# Refining a minibinder against an actinomycete carbohydrate-binding protein

The surface this minibinder covers is built mostly from β-strands of its target, a carbohydrate-binding protein from Actinomycetes (possibly one domain of it). It offers exposed backbone for hydrogen bonding, alongside a patch of aromatic and aliphatic side chains.

Target sequence: MNRWKSSPHRYPPDYADSWVENSVFAPVAGGYTLHVGYANGSGATASHGLVVNGNSQGVLSYPVTGWDNWQPVSVTLNAGWNTIRLTKGDLHTEVDYLELQ

Starting binder: PDLVETIVLRQNRRGREVIQQITIRNRDKPDKEPVTLTFVLRPKADGDRKFFRAAVEAVLSKGGKPRKREVLTEEEMAAAVREALAEAARLLA

Co-folded model of the target and the binder:
């Protein structure tokens, strides 16, 4: 599967100890549900480690068949700036968006 | 007012910038049009910790248009977003 998509993806973490981190502004502090839009052309389940404000939240899995990670991950955010870091997991996937509700 | 927020981060076509959108609506007044704030950030990557571009674009109800893009620090951006959120809350009340 390829990563031709209509928009460029974020710099993926492609090697051991690599990561990509986004600053996220949250209007209010509290619990949010994270959904990930992705496109996995690698032929098997890909993954990233998820780190929020320096705290590991476990692993995001990206099955070949989907473009969303529907297993919602509850994350706690501060009001104002937060960090959401994706760390190198298995294989590669294109991440199109992150949605927090 | 009972405001509900949705935050979306999406990578733009020009490369390493992330578009962040915050959509706010009043749960108690569903007939009011939601307000969306849009701004652009550069993600931090392994070995690359620079912020080199950030801008605030607020799309308010009819008659509003996006503000001119400018480069801001994280603190300046937070202040701009908070100001826009306060205005959004007034519009949605």
């Amino acid at each position: 599967m390829n990563r031709w998509k209509s928009s460029p993806h974020r710099y993926p973490p492609d090697y051991a100890d690599s990561w990509v981190e986004n600053s996220v502004f949250a209007p209010v502090a509290g619990g949010y549900t994270l959904h990930v839009g992705y496109a996995n052309g690698s032929g098997a389940t890909a993954s990233h480690g998820l780190v929020v404000n320096g705290n590991s939240q476990g692993v995001l899995s990206y099955p070949v068949t989907g473009w969303d990670n529907w297993q919602p991950v509850s994350v706690t955010l501060n009001a104002g700036w937060n960090t959401i870091r994706l760390t190198k997991g298995d294989l590669h996937t294109e991440v199109d968006y992150l949605e927090l509700q | 007012p009972d405001l509900v927020e949705t935050i979306v981060l999406r990578q733009n076509r020009r490369g390493r910038e992330v578009i962040q959108q915050i959509t706010i609506r009043n749960r108690d007044k569903p007939d009011k049009e939601p307000v969306t704030l849009t701004f652009v950030l550069r993600p931090k990557a392994d070995g690359d910790r620079k912020f080199f571009r950030a801008a605030v674009e607020a799309v308010l109800s009819k008659g509003g248009k996006p503000r001119k893009r400018e480069v801001l620090t994280e603190e300046e951006m937070a202040a701009a977003v908070r100001e826009a959120l306060a205005e959004a809350a007034r519009l949605l009340a």

The binder's first strand pairs with the target, I7 and L9 bonding backbone to backbone with target L100 and L98. Its other strands and its helix cover target F25, P27 and W81, while a loop follows target S18 to E21.

All structures and outcomes here are computed, and none has been tested in the laboratory. Each mutant carries a few swaps in the binder and is compared with the parent, the best design so far.

## 1. I19E and V81L

Mutant I19E/V81L; predicted target binding enhanced. On the binder's helix, V81 touches target F25, and the longer leucine reaches target W81 too, although binder R82 loses its contact with F25. Position 19, on the second strand, has no steady target contact before or after. Fuller coverage of the aromatic patch may explain the gain, but neither swap is tested alone. This mutant becomes the parent.

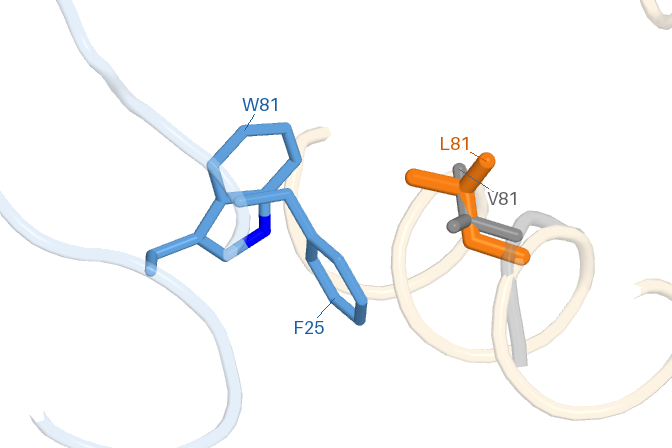
V81L beside target F25 and W81, with the old side chain gray, the new one orange and target residues blue. In every panel, a dashed line is a polar contact in that particular model; the text goes by what most predictions agree on, which may be fewer bonds.

## 2. N12Y and I22L

Engineered into the parent, N12Y and I22L loosen predicted binding. Binder I22, on the second strand, rests against target P27, whereas leucine only grazes target F25. Binder I7 and Q11 also lose their packing against target Y32 and W4, respectively. Loop position 12 makes no lasting contact either way, so the shifted branch point at 22 is a plausible cause. The parent stays.

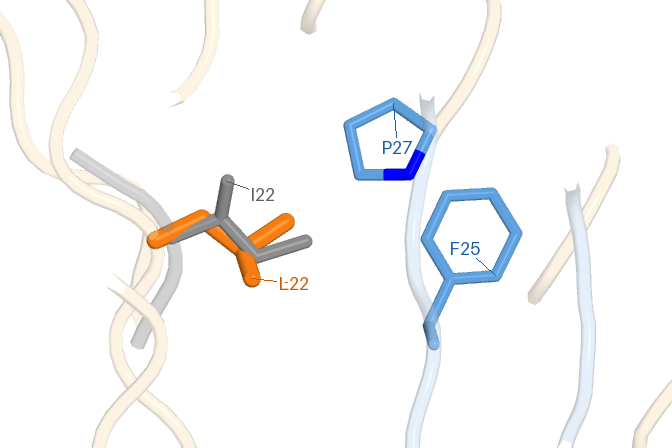
I22L with target F25 and P27.

## 3. Q11M, Q20K and E74L

The Q11M/Q20K/E74L variant shows greatly reduced binding in the prediction. In the parent, binder Q11 hydrogen-bonds to target W4, Q20 to the backbone of target S23 and F25, and E74 to target S23. The mutant cannot be placed reliably, so its contacts are unknown. Methionine and leucine lack the original polar groups, and lysine cannot both donate and accept as glutamine does, which may undo this network. The swaps are dropped.

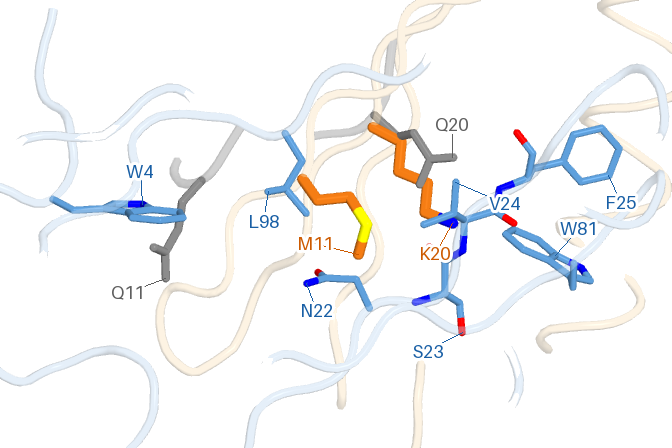
Q11M and Q20K laid onto the parent's pose, near target W4, S23 and F25.

## 4. Q11M, Q20I and L41H

Mutant Q11M/Q20I/L41H; predicted target binding sharply diminished. Binder Q11 and Q20 lose their hydrogen-bonding amides, and a more polar histidine replaces the third-strand leucine lying against target S23 and W81. Again no dependable binding mode emerges. The overlap with the previous mutant casts suspicion on the glutamine swaps without separating them. The parent is kept.

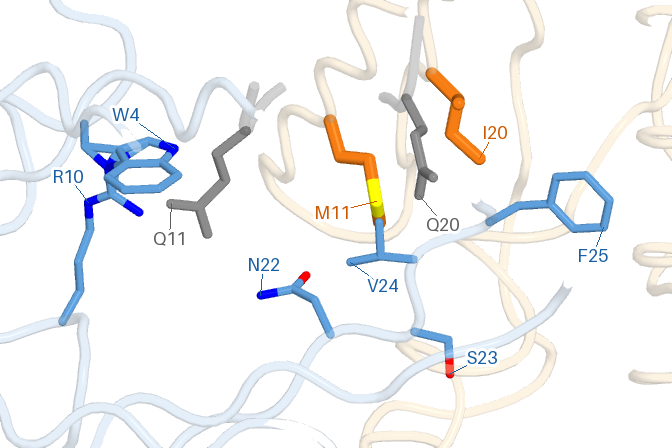
Q11M and Q20I laid onto the parent's pose, near target W4, S23, V24 and F25.

## 5. E5P, L41M and A45R

Built into the parent, E5P, L41M and A45R tighten predicted binding. Proline keeps the first strand's contact with target P27, and methionine keeps those with target S23 and W81. In the binder's loop, A45 only brushes target W19 and V20, while arginine settles against V20. Binder I24 gains target P27, and Q20 stops packing against target V24. Better nonpolar fit at several sites may add up, though no single swap can be credited. All three are carried into the new parent.

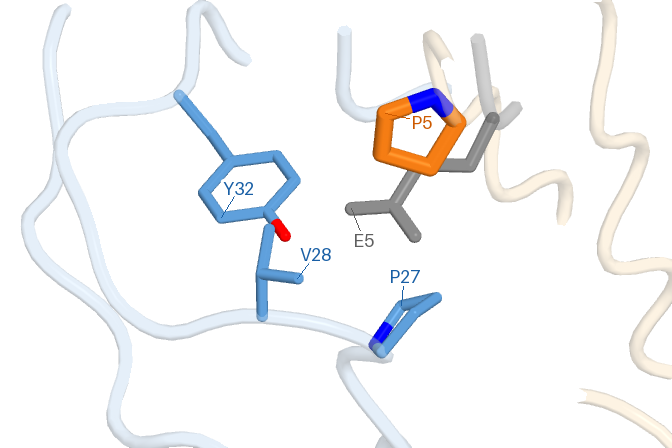
E5P with target P27, V28 and Y32.

## 6. L9I and V18L

The L9I/V18L variant shows reduced predicted binding. Binder L9 lies against target W4, N22 and V24; isoleucine retains only V24, along with the backbone bond to target L98. On the second strand, position 18 moves from target W4 to N22. Both positions thus let go of the tryptophan, and that joint loss may matter more than either swap alone. Neither is kept.

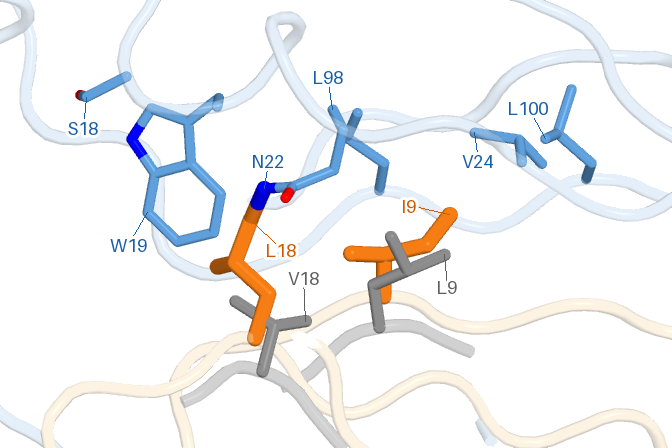
L9I and V18L near target N22, V24 and L98, with the parent laid onto the new pose.

## 7. I22M and R45L

Mutant I22M/R45L; modelled target binding diminished. Methionine still touches target F25 and P27, and leucine still touches target V20. Packing around target F25 increases, but binder Q20 loses its hydrogen bond to the backbone of target S23. That loss may contribute, since the contacts at the swapped positions do not explain the result. The parent stands.

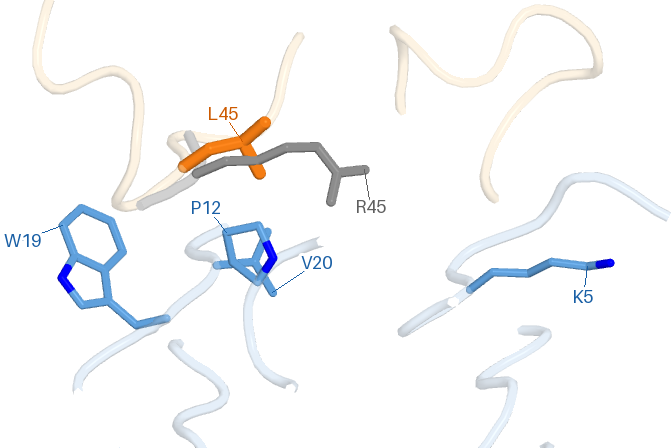
R45L with target K5, P12, W19 and V20.

## 8. L9N, A78L and L81Q

Introduced together, L9N, A78L and L81Q greatly loosen predicted binding. Asparagine gains a bond to the backbone of target S23 but gives up target W4 and N22. On the helix, small A78 fits against target F25 and W81, whereas leucine scarcely meets W81; the new glutamine touches both rings. The binder shifts, and its Q20 loses the bond to target S23. Crowding at 78 and polar groups in nonpolar sites are both possible causes. The mutant is set aside.

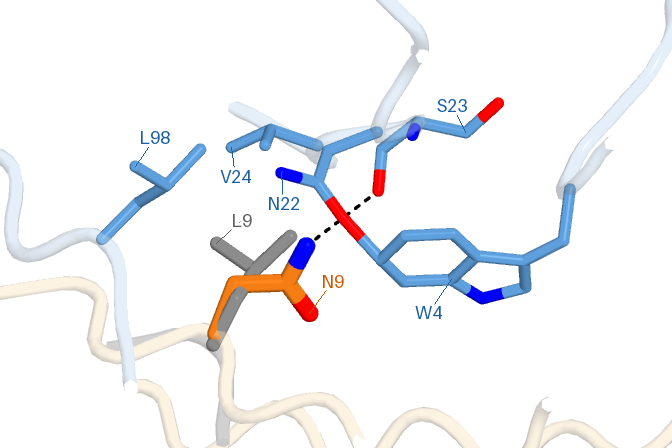
L9N with target W4, N22, S23 and V24.

## 9. R45Y and L85Y

The R45Y/L85Y variant shows essentially unchanged predicted binding. Tyrosine at 45 leans on target V20 as arginine does, and tyrosine at helix position 85 keeps target P27 while adding V28. Meanwhile, binder I7 and I24 lose touch with P27. Both sites seem to have room for a ring, with gains and losses perhaps cancelling. The parent is retained.

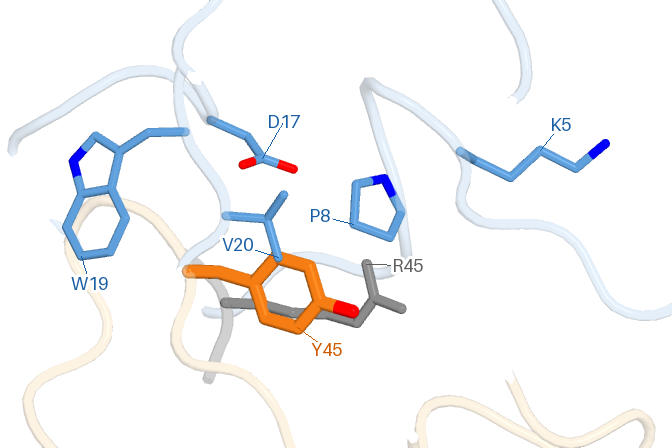
R45Y with target D17, W19 and V20.

## 10. R13L and Q20W

Mutant R13L/Q20W; predicted target binding strongly diminished. Binder loop residue 13 trades its packing and backbone bond with target N2 for contact with target R3, W4 and K5. Tryptophan at 20 spreads over target S23, V24, F25 and W81, but lacks glutamine's bonds to the target backbone. Binder I22, F39 and M41 each lose contact within that same patch. The ring probably displaces its neighbors, and the added surface does not appear to repay the lost hydrogen bonds. Both swaps are discarded.

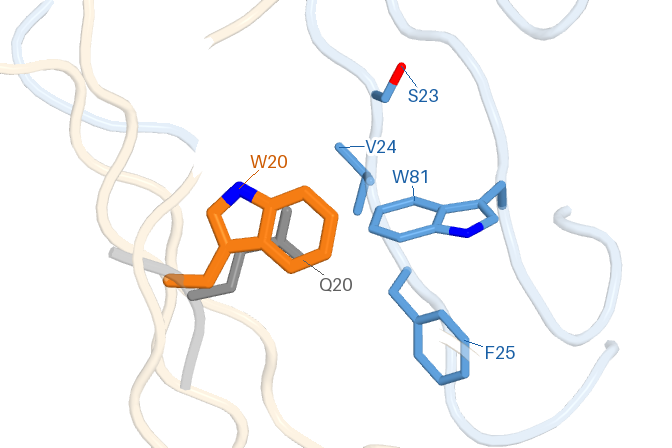
Q20W with target S23, V24, F25 and W81.

## 11. I7L, Q20G and R82E

Engineered into the parent, I7L, Q20G and R82E severely weaken computed binding. In the parent, binder I7 nestles against target A26, P27 and L100, while R82 on the helix only skims target F25 and G80. The mutant has no trustworthy placement to inspect. Glycine cannot supply the side-chain bonds of Q20 and tends to destabilize strands, making it a likely contributor. The parent stays.

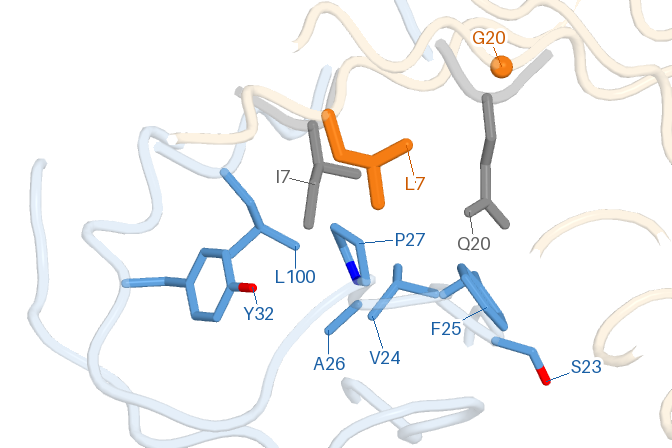
I7L and Q20G with target S23, F25, P27 and L100.

## 12. I7Y and Q11S

The I7Y/Q11S variant shows reduced binding in the model. Tyrosine lies on target P27 and V28, abandoning target A26 and L100, backbone bond included. Serine gives up glutamine's hold on target N2, R3 and W4, and this position now bonds to target N22 and L98. The binder shifts, bringing its L9 toward the site I7 occupied. This suggests that the first strand slides, perhaps because the ring fits poorly. Neither swap is carried forward.

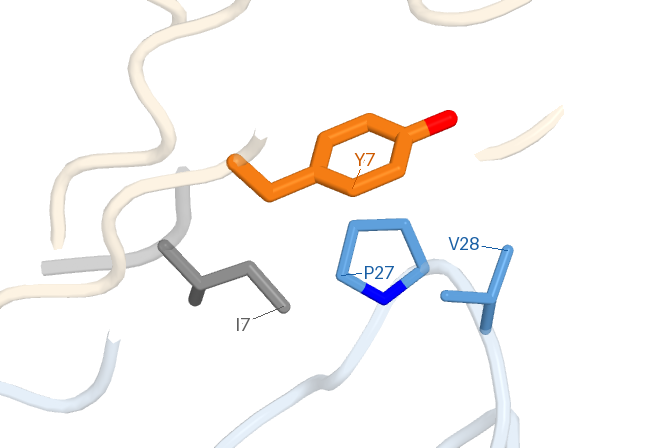
I7Y near target P27 and V28, with the parent laid onto the new pose.

## 13. P5V and D46P

Mutant P5V/D46P; predicted target binding diminished. Valine keeps target P27 and adds Y32. Binder D46 lies against target S18 and W19 and hydrogen-bonds to the W19 backbone, while proline makes no stable contact. Nearby, binder P43 and K44 lose their packing against target V20 and W19. Proline has no backbone NH and restricts the chain's shape, so it probably pulls this loop away. The parent is kept.

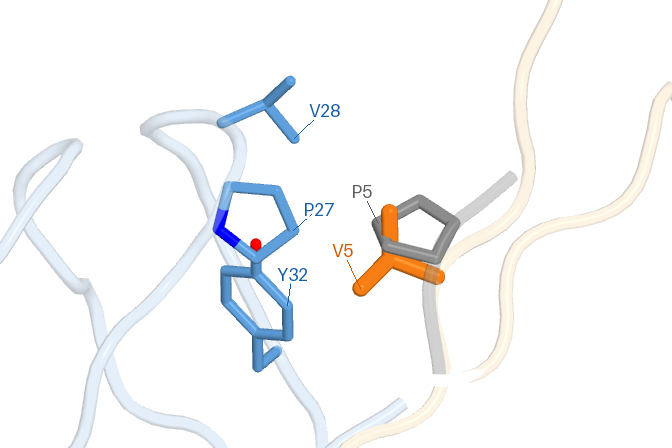
P5V with target P27, V28 and Y32.

## 14. L9V, R45E and L85N

Placed in the parent, L9V, R45E and L85N loosen predicted binding. Valine preserves the strand pairing and touches target W4 and V24, but no longer N22. Glutamate at 45 leaves target V20, as does binder P43, while asparagine at 85 stays on target P27. Binder E74 also loses its bond to target S23. Several small losses may be accumulating, and the swaps are dropped.

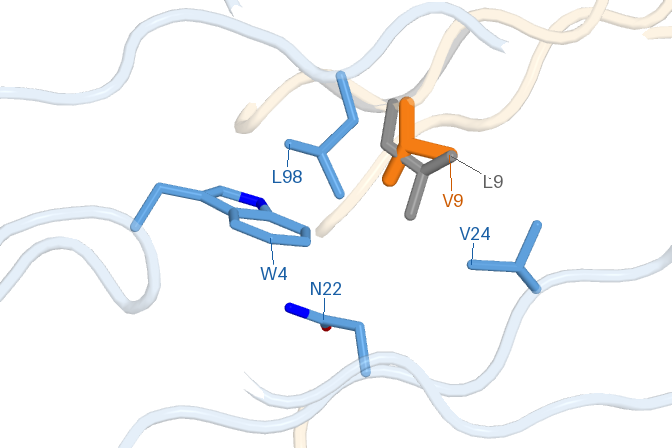
L9V with target W4, N22, V24 and L98.

## 15. I7W and L9F

The I7W/L9F variant shows greatly reduced predicted binding. The backbone bonds to target L100 and L98 survive, but tryptophan leaves target A26 and P27, and phenylalanine leaves target W4 and V24. On the binder's second strand, Q20 loses its bond to target F25, and I22 and I24 come off target P27. The rings seem too bulky to let that strand lie close. The parent stands.

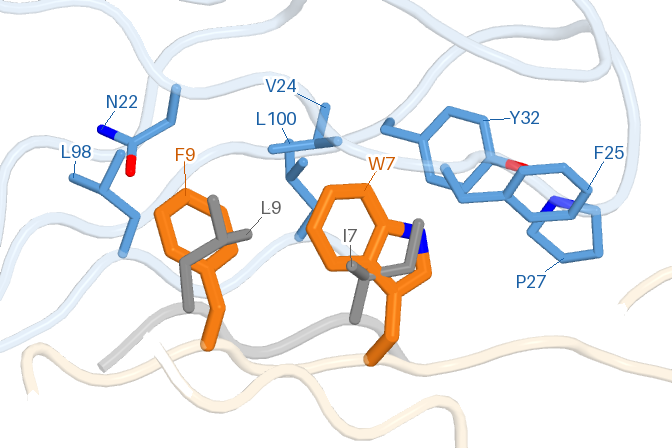
I7W and L9F with target N22, V24, P27, L98 and L100.

## 16. L9I, Q11N and E74L

Mutant L9I/Q11N/E74L; predicted target binding preserved. Isoleucine again loses target W4 and N22, but here packs against target L98. Asparagine keeps position 11 against target N2, R3 and W4, and the residue now bonds to the backbone of target R3, V95 and D96. Leucine at 74 loses the bond to target S23 while keeping its packing and backbone bond with target W81. L9I and E74L are therefore tolerable in this company, possibly helped by the asparagine. With no clear gain, the parent stays.

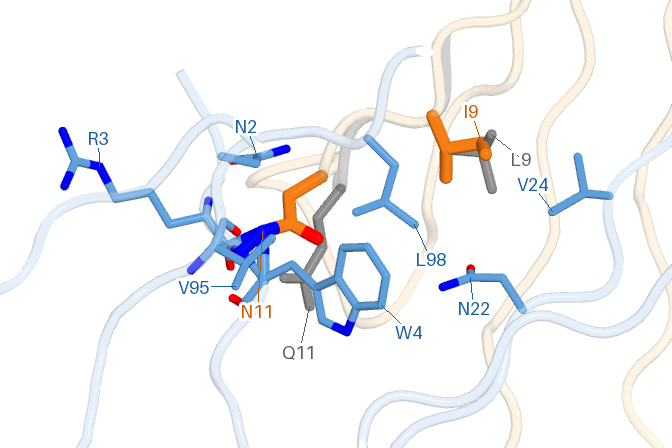
Q11N and L9I with target N2, R3, W4, V24, V95 and L98.

## 17. R13Y and E74K

Engineered into the parent, R13Y and E74K preserve predicted binding. Tyrosine retains the backbone bond to target N2, though not the packing. Lysine reproduces glutamate's contacts with target S23 and W81 despite its opposite charge, which suggests that charge matters little at binder position 74. The parent is retained.

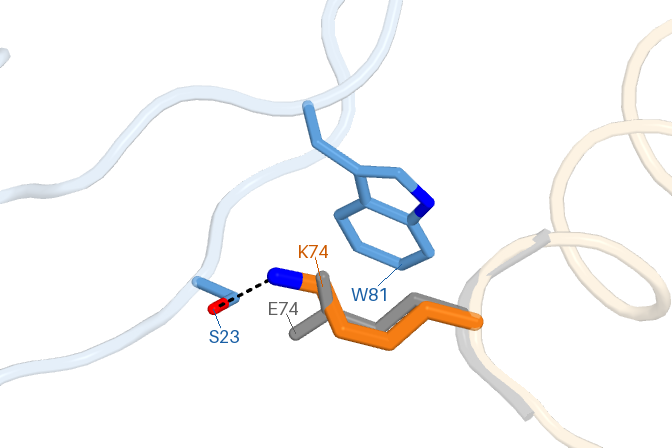
E74K with target S23 and W81.

## 18. I7A, V8H and R13Q

The I7A/V8H/R13Q variant shows much weaker predicted binding. Alanine keeps the backbone bond to target L100 but loses the packing against target A26, P27 and L100. Binder position 8 moves from target E99 to Y97, and position 13 from target N2 to W4. An underfilled hydrophobic site at 7 is a reasonable explanation, though the other swaps may share the cost. None is kept.

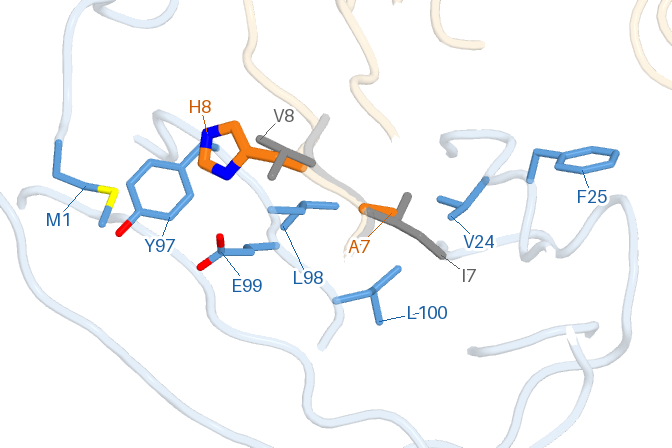
I7A and V8H with target Y97, E99 and L100.

## What this target wants from a binder

The best design is mutant 5, which carries E5P, I19E, L41M, A45R and V81L. It is predicted to bind far better than the starting binder, and its interface is modelled with confidence.

Final binder: PDLVPTIVLRQNRRGREVEQQITIRNRDKPDKEPVTLTFVMRPKRDGDRKFFRAAVEAVLSKGGKPRKREVLTEEEMAAALREALAEAARLLA

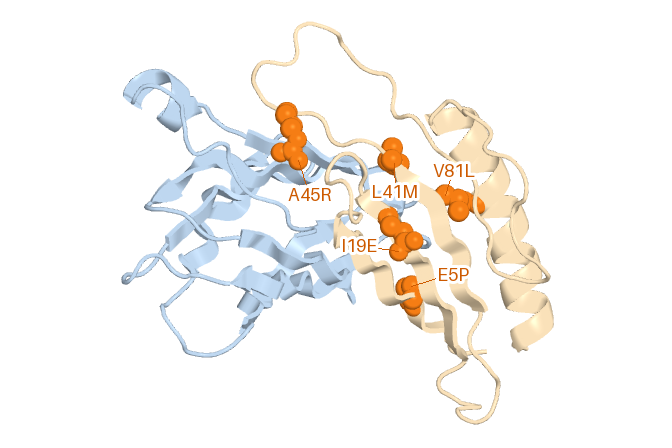
The final complex, with the target pale blue, the binder pale orange and side chains that differ from the start as orange spheres.

Because every mutant combines swaps, preferences at single positions are inferences. The predictions favor a first strand paired with target L98 and L100 and carrying medium-sized aliphatic side chains: isoleucine at binder position 7 and leucine at 9, where isoleucine is tolerated in one combination. They also favor amides that bond to the target backbone. Every mutant that replaces binder Q20, the partner of target S23 and F25, fares far worse, while position 11 accommodates glutamine or asparagine beside the target's N-terminus.

Around these anchors, the predictions favor nonpolar cover for target F25, P27 and W81, supplied by binder residues including P5, I22, M41, a small A78 and L81. They also favor keeping binder D46 against target W19. Binder positions 13, 45, 74 and 85 allow some variety, with tyrosine tolerated at 13, 45 and 85, and leucine or lysine at 74.

The changes to avoid, by these predictions, are replacing Q20 or I22, putting aromatic rings at 7 or 9, shrinking either of those side chains, making 9 polar, and placing proline at 46. Extra contact surface is a poor trade when it displaces the binder's hydrogen bonds to the target backbone.